# Tuning a minibinder against a peptidase A2 domain protein

The target is a peptidase A2 domain-containing protein from unclassified Candidatus Peregrinibacteria.

Target sequence: MIVFPYIEFLGLAEERVFRPMIPVTFKANGKIFKSYALIDSGADYSILPIEIAGKFKLDLASQPQYRILGAGGNSFTIYKSSVEIEHIIKKSGFREIKWKSIVFFAESGSTILLGQNGFLNRFKVILNGKNKEVEIAQ

Starting binder, 73 residues: SAFEIIDELGKLLKSGKMTAEEIKKVLEKRQNDPLFAFVLDILDDEDDDYVQDLLLFFEIMESFENGKFFFFH

Predicted complex (target, then binder):
Amino acid sequence: MIVFPYIEFLGLAEERVFRPMIPVTFKANGKIFKSYALIDSGADYSILPIEIAGKFKLDLASQPQYRILGAGGNSFTIYKSSVEIEHIIKKSGFREIKWKSIVFFAESGSTILLGQNGFLNRFKVILNGKNKEVEIAQ
Amino acid sequence: SAFEIIDELGKLLKSGKMTAEEIKKVLEKRQNDPLFAFVLDILDDEDDDYVQDLLLFFEIMESFENGKFFFFH
Repeated sequence: MIVFPYIEFLGLAEERVFRPMIPVTFKANGKIFKSYALIDSGADYSILPIEIAGKFKLDLASQPQYRILGAGGNSFTIYKSSVEIEHIIKKSGFREIKWKSIVFFAESGSTILLGQNGFLNRFKVILNGKNKEVEIAQ
Repeated sequence: SAFEIIDELGKLLKSGKMTAEEIKKVLEKRQNDPLFAFVLDILDDEDDDYVQDLLLFFEIMESFENGKFFFFH
């Protein structure tokens, strides 16, 4: 079981806010991109910024596109990935977790979400808000 | 916090007031924080586009700072 601490942010009222974010390496077409991603049980799918599709040289022109609702009722366009994207979760001293899944690329926003389909449905994931820790097991 | 430092470094890089090499030197002299170590790992990649990767990473982390939350159906 890999354990990651929550990430501390400064909230709107200058209070400390802790979020369940984990480091992930994404890989496709021999290219990698490393970032933290937010674990989001309210997301049906994992979402990546469309700039990452550009880095991976993915052709999304013929892919299905959809309008989806974000927080606050705003909508934006997402594109289904043309290939499965490799996900790698690693931490020194722990066995690496690696899998491939389809993600969606968002035209607007610069966020990375790990959702139900492609992440939360595949692993035992514990969001321990009291201890500010994410625990992940296969 | 480490995130506040990362956010400021990202702004300095974007504006051209700091280089990626200067950011590396600053972070190497700081305490071992998982977020700082993660940024240093990006900087040590042999990818030709590591500065673009770093700029995108900072932009992603900034989006989280603004308190934007998403849920999708």

The site is built mostly from strands and loops. The binder's third helix lies against target Lys34, Ser35 and Tyr36, while its fourth covers a hydrophobic surface that includes target Phe9, Met21 and Phe33. Its fifth reaches toward target Ile47, Phe76 and Leu113, and acidic binder residues pair with target Lys34 and Lys55.

All structures and binding effects here come from computation rather than measurement. Every mutation is in the binder, and each mutant is compared with the working design, the best so far.

## Phe3Lys, Met61Tyr and Phe71Tyr

How would lysine in place of Phe3, with tyrosines in place of Met61 and Phe71, change the interaction? It is predicted to weaken, so the starting design stays.

Lys3 still touches target Phe9, Tyr61 trades target Tyr36 for Phe9, and Tyr71 leaves target Gly42 and Ala71. Poorer hydrophobic packing may be responsible, but no single mutation can be blamed.

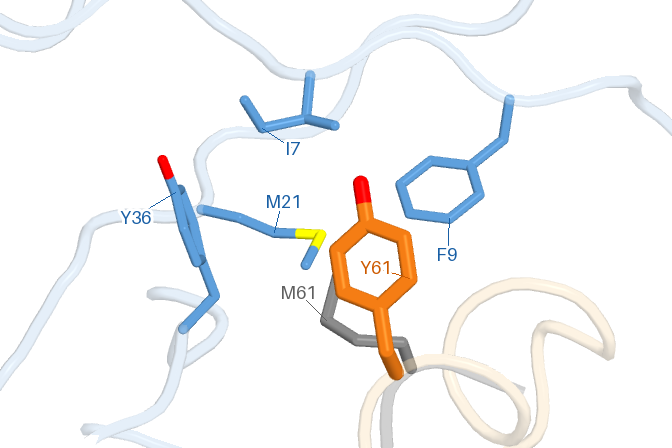
Tyrosine in place of Met61 near target Phe9, Met21 and Tyr36, with the old side chain gray, the new orange and target residues blue. Dashes in these pictures mark polar contacts in a single prediction; the text follows the consensus of the predictions, so the two can differ.

## Leu56Phe and Phe71Thr

Would you expect phenylalanine in place of Leu56 and threonine in place of Phe71 to destabilise the complex? No, predicted stability stays about the same, and neither is kept.

Phe56 adds target Pro49 and Ile52 to its contacts, while the small Thr71 only grazes the target. Gains and losses may cancel.

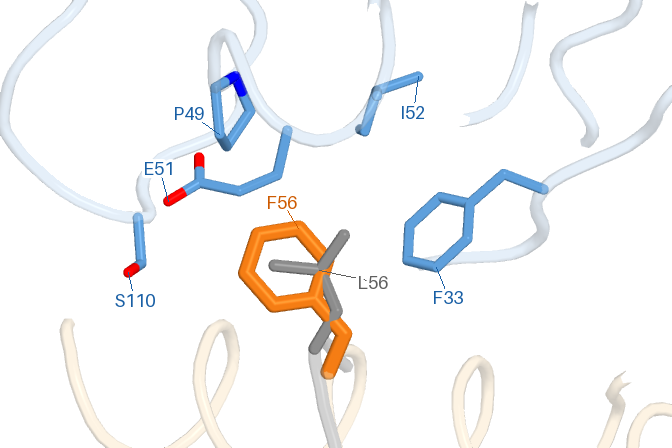
Phenylalanine in place of Leu56, near target Phe33, Pro49, Glu51 and Ile52.

## Glu59Asp and Glu65His

Will the target be bound less tightly with aspartate in place of Glu59 and histidine in place of Glu65? No, about equally tightly in the prediction, so both are dropped.

Position 59 has little contact to lose. His65 draws away from target Phe9, apparently at little cost.

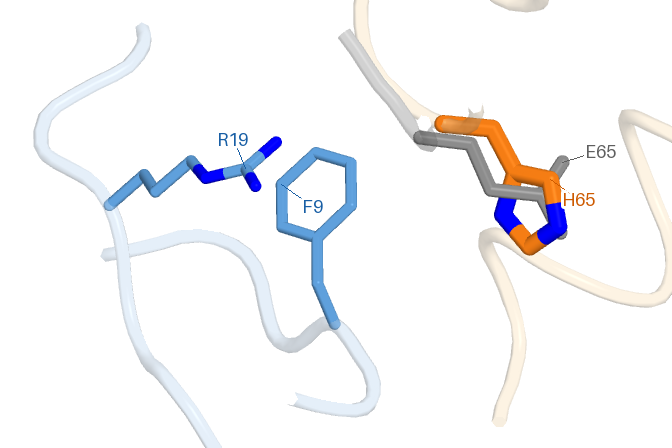
Histidine in place of Glu65, near target Phe9 and Arg19.

## Lys68Glu and Phe71Lys

Is glutamate in place of Lys68, with lysine in place of Phe71, an upgrade? Yes, a predicted upgrade, and this mutant becomes the working design.

Where Phe71 rests on target Gly42 and Ala71, Lys71 lies against target Phe76 and hydrogen-bonds to Ser108. Lysine's long stem and charged tip plausibly suit this mixed surface. However, Glu68 now brushes the neighbouring target loop and binder Phe72 shifts toward target Ala106 and Thr111, so the cause is uncertain.

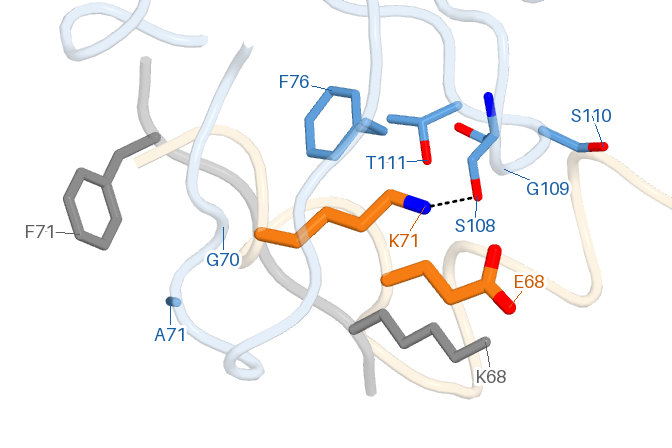
Lysine in place of Phe71 and glutamate in place of Lys68, with the old binder overlaid on the new pose near target Phe76 and Ser108.

## Phe3Trp, Asp45Gln and Glu65Gln

How would tryptophan in place of Phe3, with glutamines in place of Asp45 and Glu65, change the interaction? It is predicted to strengthen, and all three carry forward.

The broader Trp3 ring reaches target Glu8 as well as Phe9. Position 45 moves from target Ile32 to Lys34. Gln65 keeps target Phe9 and adds a hydrogen bond to the Leu10 backbone, perhaps because an amide can donate as well as accept. Any of these could contribute.

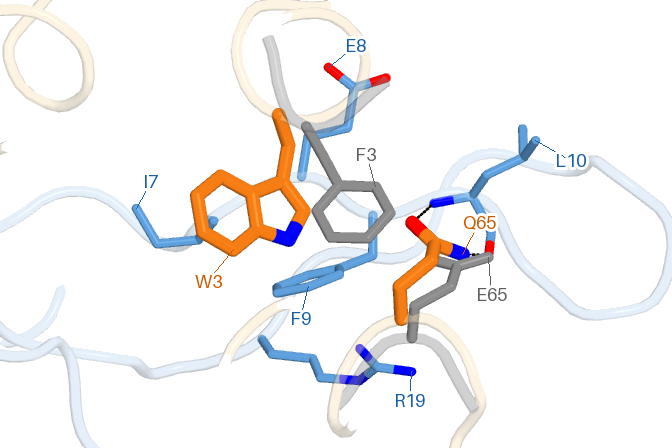
Glutamine in place of Glu65 and tryptophan in place of Phe3, near target Glu8, Phe9 and Leu10.

## Leu56Phe and Ser63Gln

Would phenylalanine in place of Leu56 and glutamine in place of Ser63 destabilise the complex? No, modelled stability is much the same, and the working design stands.

Gln63 touches target Ser110, as serine does. Phe56 again gains target Pro49 while binder Ile60 loses it, suggesting that the ring largely redistributes packing.

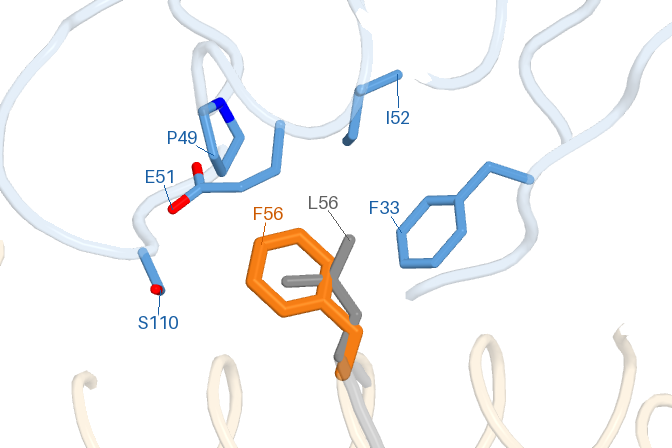
Phenylalanine in place of Leu56, near target Phe33, Pro49 and Ser110.

## Lys71Asn

Will the target be held less tightly with asparagine in place of Lys71? No, computed binding is about equal, and lysine stays.

The shorter Asn71 loses the hydrogen bond to target Ser108 and only skims Ile68 and Leu69, so that bond seems dispensable.

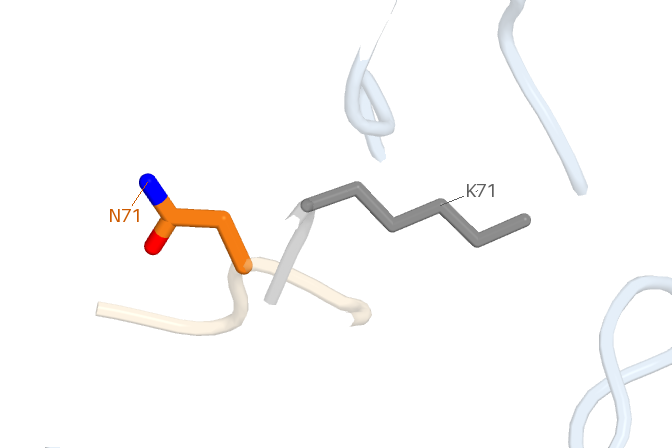
Asparagine in place of Lys71, with the old binder overlaid on the new pose.

## Phe38Ile and Ile60Gly

Is isoleucine in place of Phe38, with glycine in place of Ile60, an upgrade? No, a predicted downgrade, and both are discarded.

Ile38 no longer reaches target Pro23. Gly60 gives up the packing against target Phe33, Pro49 and Ile112, and glycine also tends to destabilise helices. Position 60 looks the likelier cause, though neither mutation is tested alone.

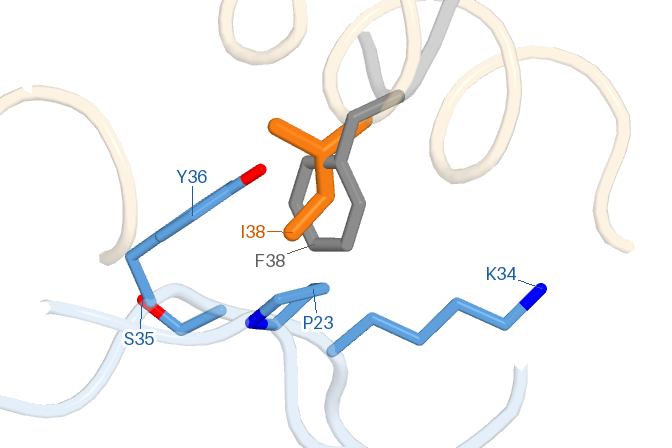
Isoleucine in place of Phe38, near target Pro23, Lys34, Ser35 and Tyr36.

## Leu35Ile

How would isoleucine in place of Leu35 change the interaction? The prediction is that it hardly would, so leucine remains.

The side chain switches from target Tyr36 to Ile7, probably an even exchange of hydrophobic contacts.

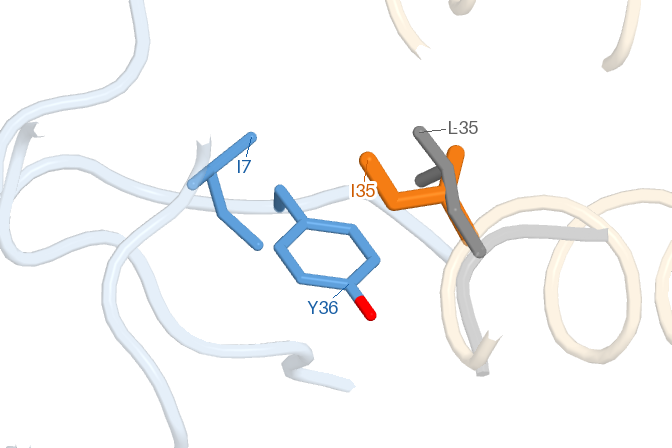
Isoleucine in place of Leu35, near target Ile7 and Tyr36.

## Leu56Ala and Gln65Val

Would you expect alanine in place of Leu56 and valine in place of Gln65 to destabilise the complex? Yes, it is predicted to be less stable, and the mutant is set aside.

Ala56 keeps target Phe33 but loses Glu51. Val65 still meets target Phe9, but its side chain cannot hydrogen-bond to the Leu10 backbone. Either loss could matter.

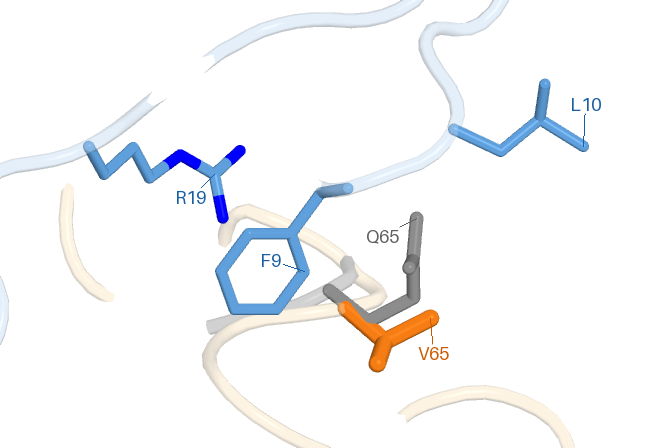
Valine in place of Gln65, near target Phe9, Leu10 and Arg19.

## Phe69Leu and Phe70Tyr

Will the target be bound less tightly with leucine in place of Phe69 and tyrosine in place of Phe70? No, about as tightly in the model, and neither is adopted.

Phe70 scarcely reaches the target, whereas Tyr70 meets target Phe76 and Thr111 and hydrogen-bonds to the Gly109 backbone. This gain may be offset as Leu69 loses target Arg19 and binder Lys71 loses its bond to target Ser108.

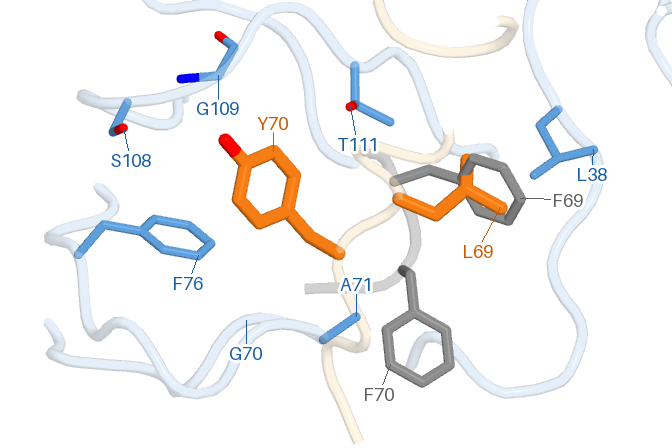
Tyrosine in place of Phe70 and leucine in place of Phe69, with the old binder overlaid on the new pose near target Leu38, Phe76 and Gly109.

## Phe57Tyr

Is tyrosine in place of Phe57 an upgrade? Yes, a computed upgrade, and it joins the working design.

The ring keeps target Ser35 and adds Tyr36. This lone mutation earns the credit. No new hydrogen bond appears, so the benefit probably comes from fuller packing along this partly polar strand.

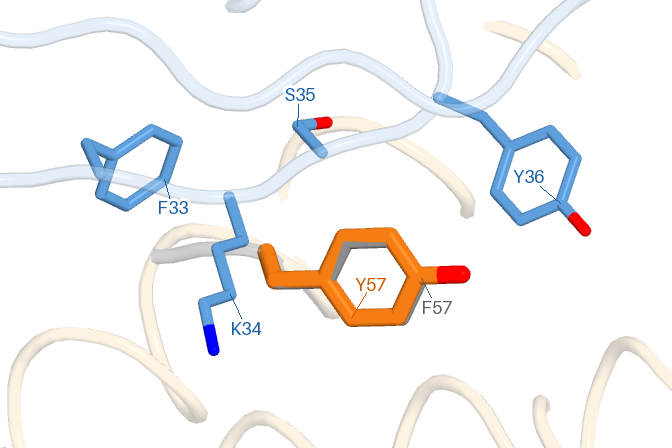
Tyrosine in place of Phe57, near target Ser35 and Tyr36.

## Tyr50Ala and Phe64Val

How would alanine in place of Tyr50 and valine in place of Phe64 change the interaction? They would strengthen it, by prediction, and both are kept.

Position 50 has no lasting target contact either way. Val64 retains target Phe9 and Met21 but loses Leu38, Thr111, Ile112 and a backbone hydrogen bond to Arg19. Binder Ser63 gains a hydrogen bond to target Thr111, perhaps as the helix settles differently, but the contacts do not readily explain the improvement.

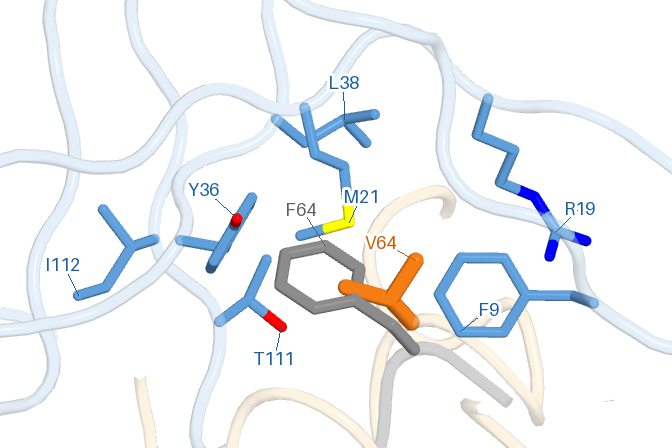
Valine in place of Phe64, near target Phe9, Met21, Leu38 and Thr111.

## Phe58Val

Would valine in place of Phe58 destabilise the complex? No, its stability is expected to stay about the same, and phenylalanine remains.

Neither side chain holds a contact with the target. Binder Gln65 loses its hydrogen bond to target Leu10, which suggests that this bond is not essential.

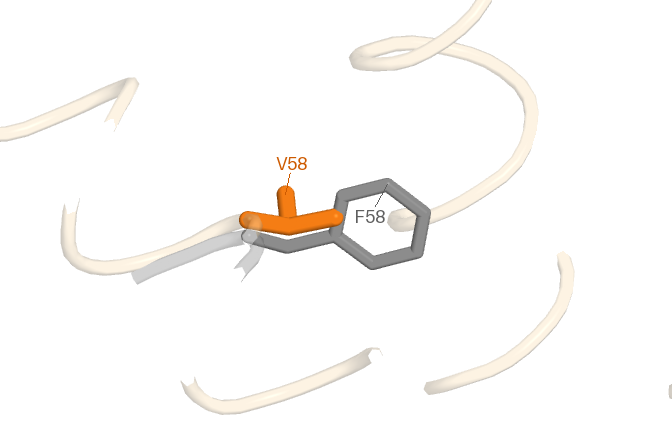
Valine in place of Phe58 in the binder.

## Phe69Tyr

Will the target be held less tightly with tyrosine in place of Phe69? No, predicted binding is about equal, so the working design is unchanged.

Both rings rest on target Leu38. Tyrosine exchanges packing against target Arg19 for a hydrogen bond to it, which may gain little because water competes for the same groups.

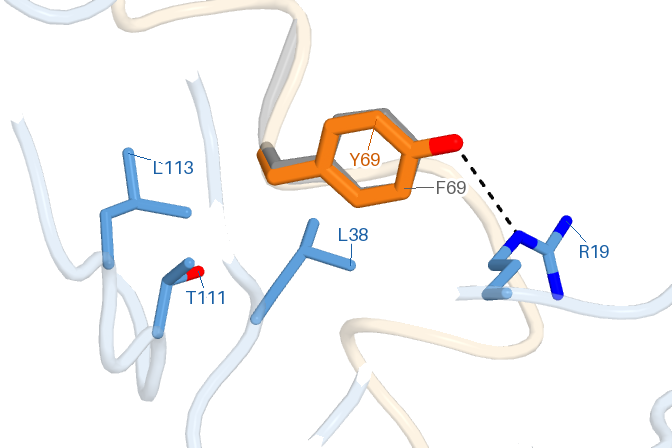
Tyrosine in place of Phe69, near target Arg19 and Leu38.

## Val64Ile and Phe69Trp

Is isoleucine in place of Val64, with tryptophan in place of Phe69, an upgrade? No, the prediction is more of a sidegrade, and neither is kept.

Like valine, Ile64 touches target Phe9 and Met21, while Trp69 keeps target Leu38 but loses Arg19. The extra bulk finds no new partners.

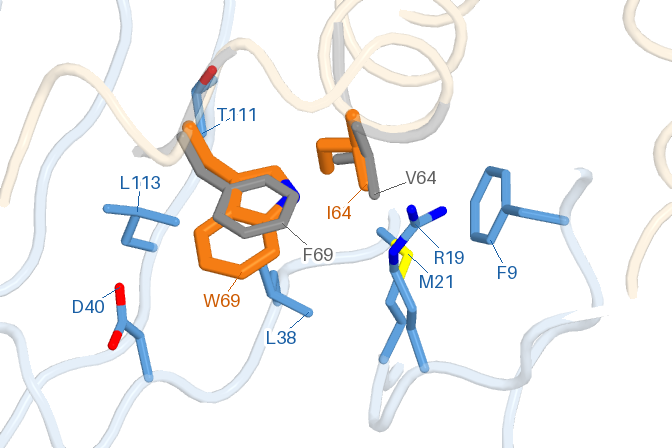
Isoleucine in place of Val64 and tryptophan in place of Phe69, near target Phe9, Arg19, Met21 and Leu38.

## What this target wants from a binder

The best design overall carries Trp3, Gln45, Ala50, Tyr57, Val64, Gln65, Glu68 and Lys71. It is predicted to be far better than the start, and its interface is modelled with confidence.

Final sequence: SAWEIIDELGKLLKSGKMTAEEIKKVLEKRQNDPLFAFVLDILDQEDDDAVQDLLLYFEIMESVQNGEFFKFH

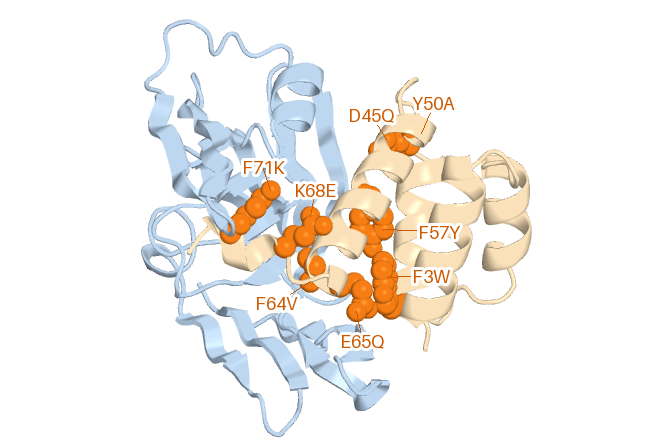
The final complex, with the target pale blue, the binder pale orange and side chains that differ from the start as orange spheres.

The predictions favor a hydrophobic centre, with binder Phe38 and Tyr57 against target Ser35 and Tyr36, binder Leu56 and Ile60 on target Phe33, and binder Met61 and Val64 on target Phe9 and Met21. Tyrosine at 57 is the only gain traced to a single mutation, and a branched aliphatic side chain suffices at 64.

Around this centre, the favored design places Trp3 and Gln65 beside target Phe9, Lys71 and Phe72 on target Phe76, and acidic residues at 41, 47 and 53 opposite target Lys34 and Lys55. Those acids and Phe72 are never varied, so their value is inferred from contacts. Binder position 69 appears to accept several large, mostly hydrophobic side chains against target Leu38.

The predictions disfavor shrinking binder positions 38 and 60 together, shrinking 56 and 65 together, and combining lysine at 3 with tyrosines at 61 and 71. Avoid judging by size or a single hydrogen bond, since a gain at one position often comes with a loss nearby.